# Mutating a helical minibinder against the ribonuclease P protein component

The starting design was a 64-residue, three-helix minibinder lying across the β-sheet of the ribonuclease P protein component from Actinomycetota. All structures and outcomes here were computed, not measured.

Target sequence: MAAPGEPEGEGRKRGRLSRSGDFDRAYRDGRSHANRHVVLYAFPRAPDDAGDEVRLGVSVGRKVGGAVERNKVKRAMREAFWGLSERLPSGHDFVLVGRSGVAELVDREGTPGLKDSIATLLDEASAA

Starting binder: MTQKEKDLAEAIALNRKIFATYARLSREGASFEKFLRVAEKDFDELMAVPGDDDELLDRVLAAQ

Co-folded model of the target and the binder:
């Protein structure tokens, strides 16, 4: 007397995360944004997951250079990212990836140039 | 299917895998540090996919 595949009832009410309903379309499964220097992955945490802190991972590919150069770039990326901390959505994890041109940007414009580049991506992510 | 199309498909799959890995590990209660360790290989492979880095990435993001 089992009825496999029984459909669920209709008329399901959406929970009232209505501004989060708009969030849901933009940030539900996470998103990535990029320009020619960096890629920003944004991962919203589930509502019942740990607090509203922001966490960051940094990745730099081998095309950027040797270990010394990659570590210099990673430090600049962390500094630039956290310099924008007041603009970061709470309760998110981020991964910032340095593309092949990022070392040249750091050499030419330092942390301020990288910060501008990341800020552009944050603007793009917020508008979604 | 051309090599460019194969490379794009690979990059799209890797990008999707990264998001799926995050979601799976999150459901399992894993730490963010564990996610970074597990996904490191996929980020590395994504950056290693042959082709014009800017063009390929733009198309991957358009497909997400």
């Amino acid at each position: 007397m089992a009825a496999p595949g029984e459909p669920e009832g209709e008329g399901r009410k959406r929970g009232r995360l209505s501004r989060s309903g708009d969030f849901d379309r933009a940030y539900r499964d996470g998103r990535s944004h990029a320009n020619r220097h960096v890629v920003l992955y944004a991962f919203p945490r589930a509502p019942d997951d740990a607090g509203d802190e922001v966490r960051l991972g940094v990745s730099v590919g081998r095309k950027v250079g040797g270990a010394v150069e990659r570590n210099k770039v990673k430090r600049a990326m962390r500094e630039a990212f956290w310099g924008l901390s007041e603009r970061l959505p709470s309760g998110h994890d981020f991964v910032l990836v340095g593309r092949s041109g990022v070392a040249e940007l750091v050499d030419r414009e330092g942390t301020p140039g990288l910060k501008d580049s990341i800020a552009t991506l944050l603007d793009e992510a917020s508008a979604a | 299917m051309t090599q460019k199309e194969k490379d794009l498909a690979e990059a799209i799959a890797l990008n999707r895998k990264i998001f799926a890995t995050y979601a799976r590990l999150s459901r399992e209660g894993a730490s963010f540090e564990k996610f970074l360790r597990v996904a490191e290989k996929d980020f590395d492979e994504l950056m290693a996919v042959p082709g014009d880095d800017d063009e390929l990435l733009d198309r991957v993001l358009a497909a997400q």

The binder's Phe19, Tyr22 and Phe35 gathered around target Phe43, while its own Phe43 covered target Tyr41, Val95 and Val97. Binder Phe32 rested against target Arg55, Leu56, Gly57, Asp93 and Val95, and the third helix ran from target Arg99 toward Ser32. Each round mutated the parent sequence, meaning the best binder so far.

## The helices across the sheet

Round 1 changed Leu36 to Tyr, Phe43 to Leu and Asp44 to Asn, and predicted affinity held about level. Tyr36 hydrogen-bonded to the backbone of target Val58, while the smaller Leu43 lost target Val95, possibly offsetting that. The parent sequence stayed.

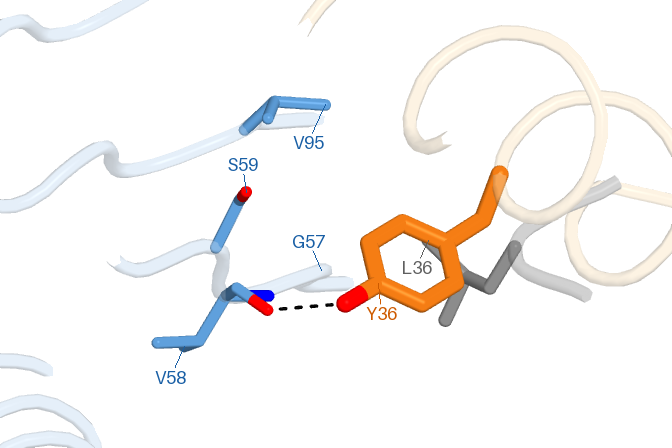
Leu36 to Tyr near target Gly57 and Val58, with the old side chain gray, the new one orange and the target blue. Only one of the repeated predictions is pictured each time, with dashes for its possible hydrogen bonds; only those that persist from model to model count as bonds in the text.

In round 2, Ala23 to Tyr, Arg27 to Lys and Asp44 to Asn were together computed to be favorable and were kept. Ala23 had lacked a steady contact, whereas tyrosine reached target Tyr27 and Arg28 and hydrogen-bonded to the backbone of target Gly30. Lys27 and Asn44 hardly engaged the target, although no mutation's contribution was isolated.

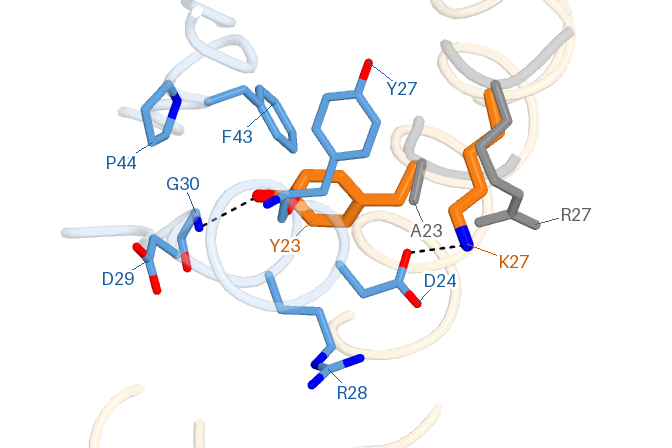
Ala23 to Tyr and Arg27 to Lys beside target Tyr27, Arg28 and Gly30.

Round 3, Leu57 to Arg, was predicted to be harmless but was not adopted. Arginine kept target Ala34 and left target Arg99, which also lost its salt bridge to binder Asp54. New contacts from binder Asp53 and Leu56 to that arginine may have compensated.

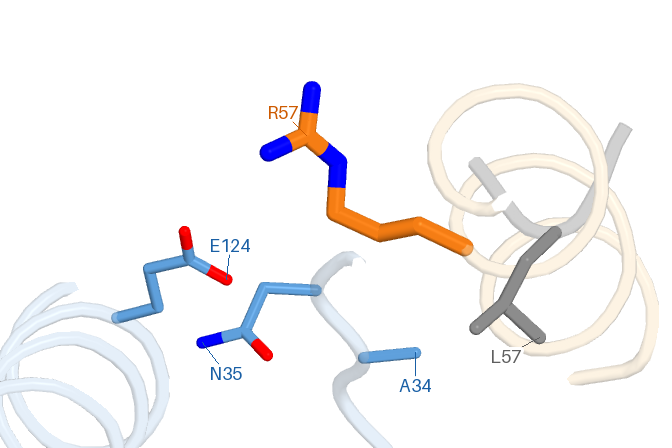
Leu57 to Arg near target Ala34, with the old binder overlaid on the new pose.

With Ile18 to Met in round 4, predicted affinity decreased. Both side chains touched target Tyr41, and binder Asp52 lost a hydrogen bond to target Ser100 elsewhere. The local contacts offered no clear explanation, and isoleucine stayed.

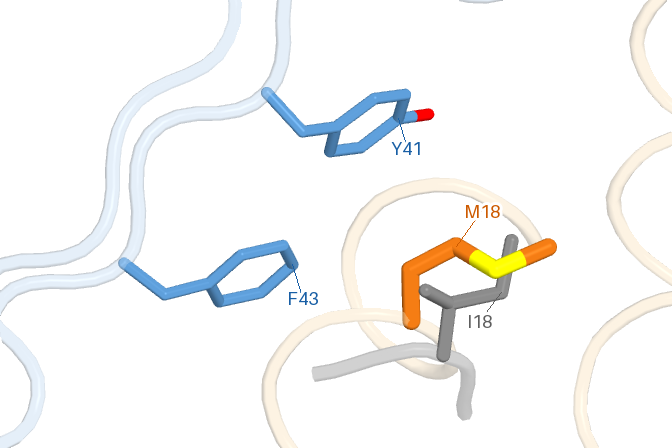
Ile18 to Met beside target Tyr41 and Phe43.

## The sheet edge around target Gly30 and Ser32

Round 5 combined Asn15 to Asp, Tyr23 to Phe and Gln64 to Ile, a set predicted to bind worse and dropped. Asp15 preserved the hydrogen bond to target Tyr41. However, Phe23 had no hydroxyl for the backbone of target Gly30, and Ile64 gave up glutamine's hydrogen bonds to target Ser32. Either loss could have mattered.

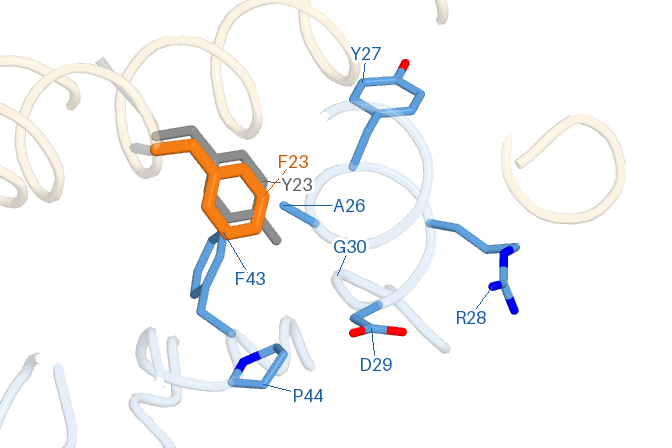
Tyr23 to Phe near target Ala26, Tyr27 and Gly30.

Gln64 to Leu alone, in round 6, was computed to be unfavorable. Glutamine had hydrogen-bonded to both the side chain and backbone of target Ser32, which leucine only grazed. This strand edge apparently preferred a polar partner, consistent with the isoleucine variant, and glutamine stayed.

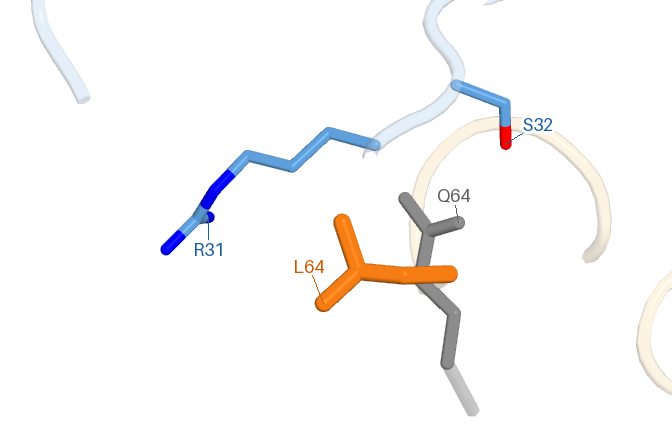
Gln64 to Leu beside target Arg31 and Ser32.

Round 7 made Tyr23 to Gly, Phe43 to Met and Asp52 to His, with little change in predicted affinity, so the parent sequence stood. Gly23 lost the tyrosine's contacts and Met43 lost target Tyr41, while binder His52 and Asp53 formed hydrogen bonds to target Arg99 and Ser100. The contacts did not clearly explain this tolerance, which cautioned against treating Tyr23 as essential.

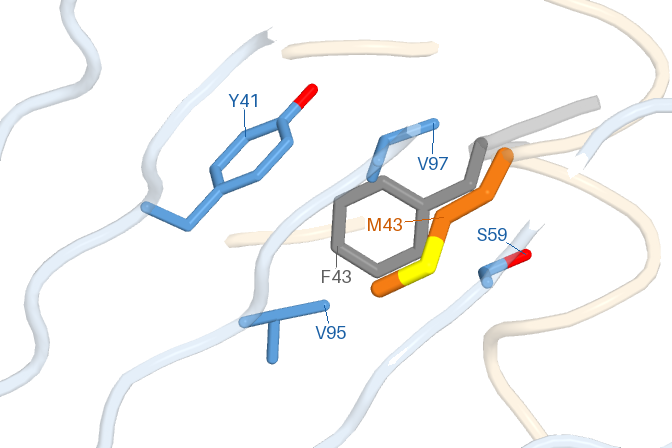
Phe43 to Met among target Tyr41, Val95 and Val97.

## The patch around target Val97 and Arg99

Round 8 changed Met47 to Phe, and predicted affinity increased. Methionine had touched only target Val97, whereas the ring also reached target Val39 and Tyr41, plausibly covering more of this hydrophobic patch. Phe47 joined the parent sequence.

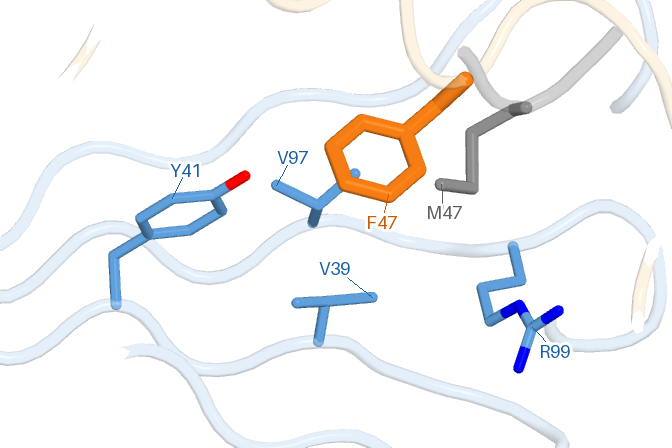
Met47 to Phe among target Val39, Tyr41 and Val97.

Pro50 to Ile, in round 9, was predicted to be helpful and was carried forward. Neither residue made much contact: proline brushed target Lys63, and isoleucine target Arg99. However, binder Gly51 gained a backbone hydrogen bond to that arginine, and binder Tyr23 picked up contact with target Arg28. Removing proline's backbone constraint may have let the adjoining loop settle.

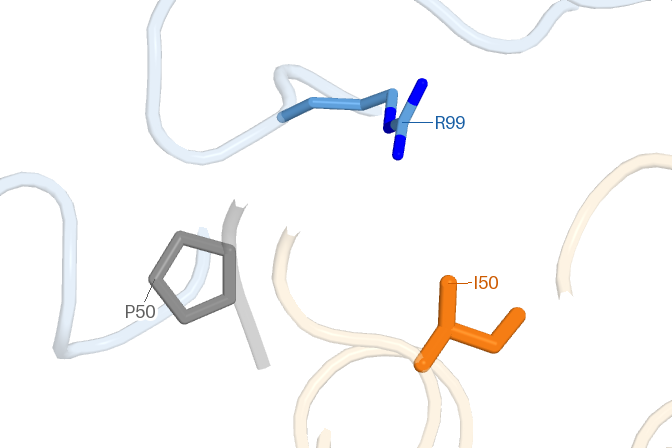
Pro50 to Ile near target Arg99, with the old binder overlaid on the new pose.

## The aromatic face and its rim

Round 10 brought Tyr23 to Arg, Lys27 to Leu and Phe32 to Asn, which were predicted to be harmful and were discarded. Arg23 retained only target Arg28, and Leu27 had no stable partner. Asn32 kept target Asp93 and hydrogen-bonded to the backbone of target Phe94, but lost the ring's other contacts. Shedding so much aromatic surface was a likely cause.

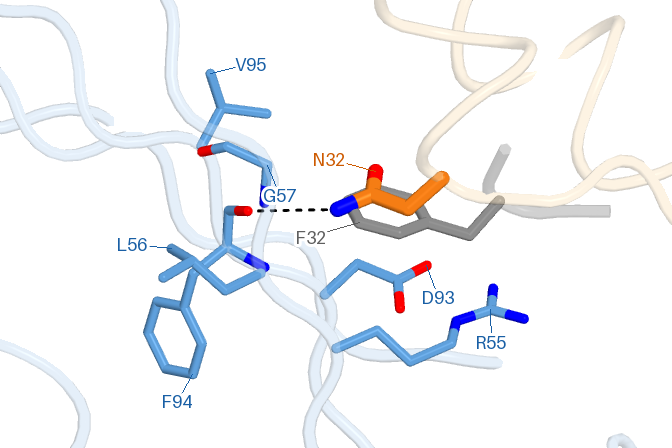
Phe32 to Asn near target Arg55, Asp93 and Phe94.

In round 11, Phe19 to Tyr was computed to be neutral and was not kept. Tyrosine added hydrogen bonds to target Ser32 and the backbone of target Ala42, but lost target Arg31, while binder Tyr23 shifted its contacts. The new bonds may only have repaid the cost of removing water from the hydroxyl.

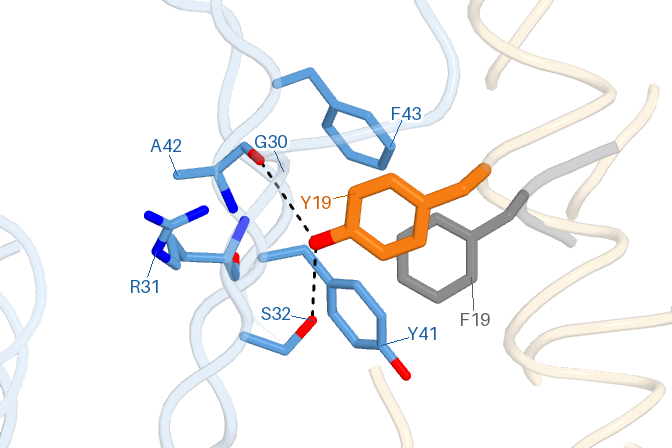
Phe19 to Tyr among target Ser32, Tyr41, Ala42 and Phe43.

Round 12 tried Asn15 to His, Phe47 to Glu and Gly51 to Asp; predicted affinity hardly moved, and the parent sequence remained. His15 hydrogen-bonded to target Ser32 in place of target Tyr41, and Glu47 largely left the hydrophobic patch. New salt bridges from binder Asp51 and Asp52 to target Lys63 perhaps made up the difference.

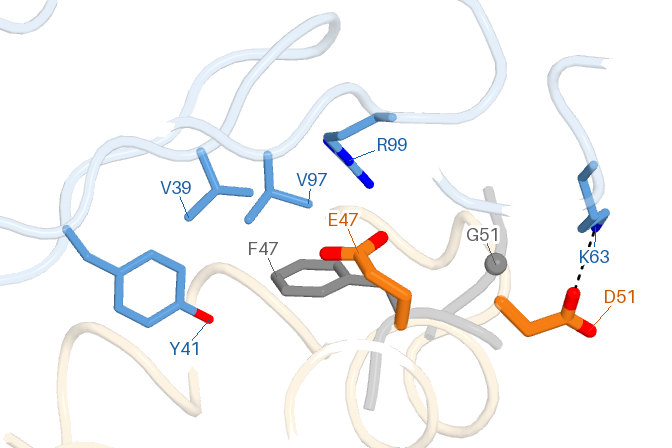
Phe47 to Glu and Gly51 to Asp near target Lys63, Val97 and Arg99.

Phe32 to Tyr, Leu36 to Tyr and Asp53 to Leu made up round 13, which was predicted to bind far worse and was rejected. Both tyrosines hydrogen-bonded to the target backbone, and position 53 stayed peripheral. Yet Tyr32 lost target Val95, binder Phe47 lost target Tyr41, and binder Gly51 lost its bond to target Arg99. The added bulk may have displaced the helix, though Tyr36 had been tolerated in round 1.

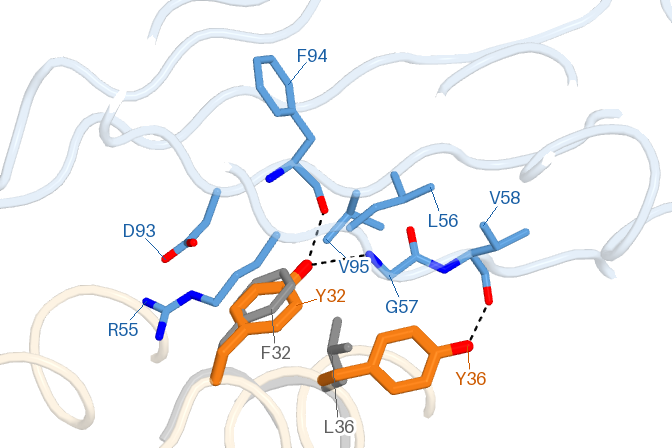
Phe32 to Tyr and Leu36 to Tyr near target Gly57, Val58 and Phe94.

## The surface around target Val39 and Ala34

Round 14 returned Phe47 to Met, which was predicted to be harmless, though phenylalanine stayed. Methionine lost target Tyr41 but now reached target Val39 as well as Val97, and binder Ala48 met target Lys63. The ring's earlier advantage seemed to depend on its surroundings.

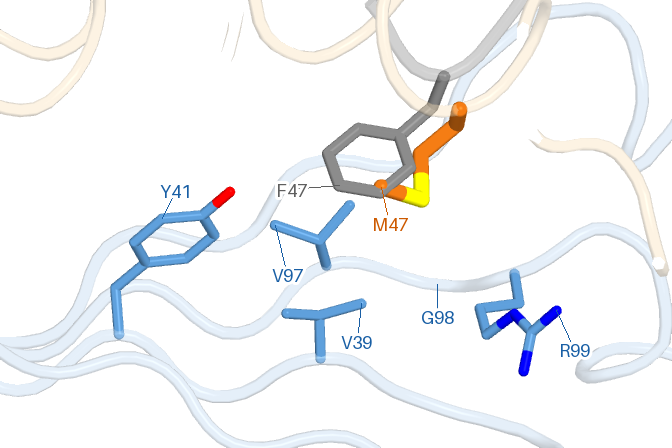
Phe47 to Met beside target Val39, Tyr41 and Val97.

After Tyr22 to Ser, Phe47 to Tyr and Leu57 to Ile in round 15, predicted affinity decreased, and none was retained. Tyr47 kept the ring's contacts and added a hydrogen bond to target Tyr41. The short Ser22 no longer reached target Asp93, Ile57 traded target Arg99 for Val39, and binder Tyr23 lost target Tyr27 and Arg28. Those losses probably outweighed the gains.

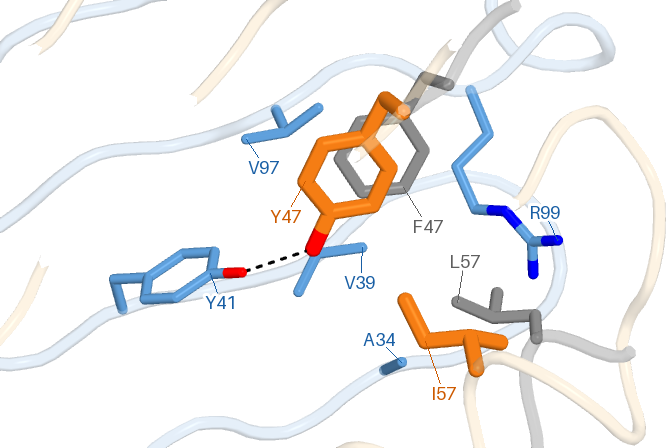
Phe47 to Tyr and Leu57 to Ile near target Ala34, Val39 and Tyr41.

Round 16, with Lys27 to Ala, Ile50 to Glu and Leu57 to Arg, was computed to be strongly unfavorable and was dropped. Ala27 and Glu50 only skimmed the target, while Arg57 lost target Ala34. The binder loop also lost its hydrogen bonds to target Arg99 and Ser100. Since Arg57 alone had been tolerated earlier, losing Ile50 or combining the mutations may have unsettled the loop.

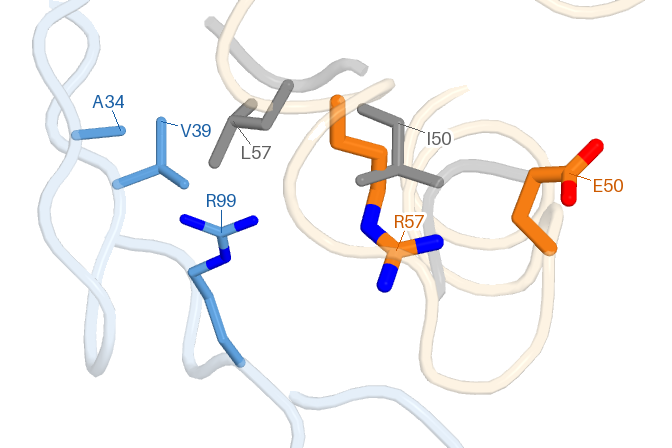
Leu57 to Arg and Ile50 to Glu near target Ala34, Val39 and Arg99.

Round 17 changed Leu36 to His, Phe47 to Arg and Leu61 to Ala, leaving predicted affinity similar and the parent sequence in place. Ala61 lost target Ser32, His33 and Ala34. In possible compensation, His36 added target Val58, and Arg47 left the hydrophobic patch to hydrogen-bond with target Ser59 and lie along target Val60 and Gly61.

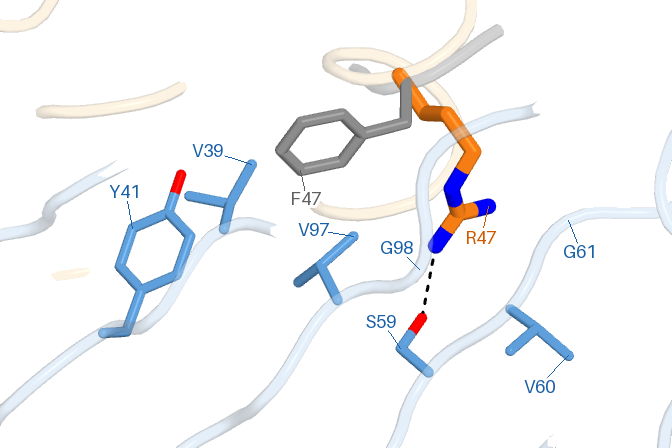
Phe47 to Arg near target Ser59, Val60 and Gly61.

## The whole interface

The best design came from round 9 and was predicted to bind far better than the start, with a confidently modelled interface. It carried Ala23 to Tyr, Arg27 to Lys, Asp44 to Asn, Met47 to Phe and Pro50 to Ile.

Final binder: MTQKEKDLAEAIALNRKIFATYYRLSKEGASFEKFLRVAEKDFNELFAVIGDDDELLDRVLAAQ

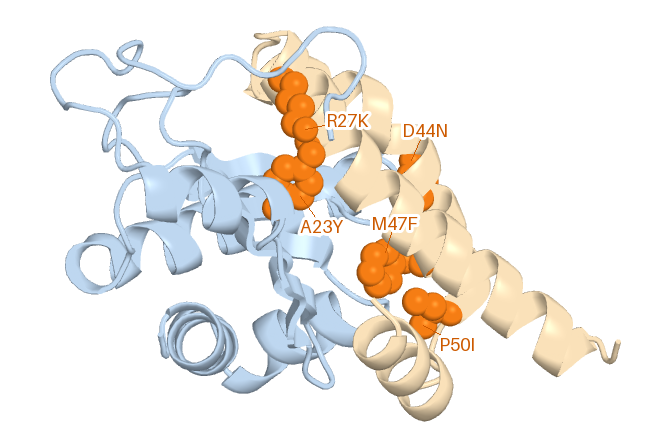
The final complex, with the target pale blue, the binder pale orange and the mutated side chains as orange spheres.

The predictions favored a broad aromatic face against the target's sheet, built from binder Phe19, Tyr22, Phe32, Phe35 and Phe43 and flanked by Leu57 and Leu61. Binder Tyr23 and Phe47 extended that face, although both were replaceable in some combinations, and position 47 even accepted charged residues alongside other mutations. At the binder's rim, they favored a hydrogen-bonding glutamine at 64, isoleucine over methionine at 18, and isoleucine over proline at 50, with the following loop bonded to target Arg99 and Ser100.

They disfavored an aliphatic residue at binder position 64, along with combinations that replaced Phe32, shortened Tyr22 or detached that loop. Extra hydrogen bonds generally brought no predicted gain when existing packing was lost along the way.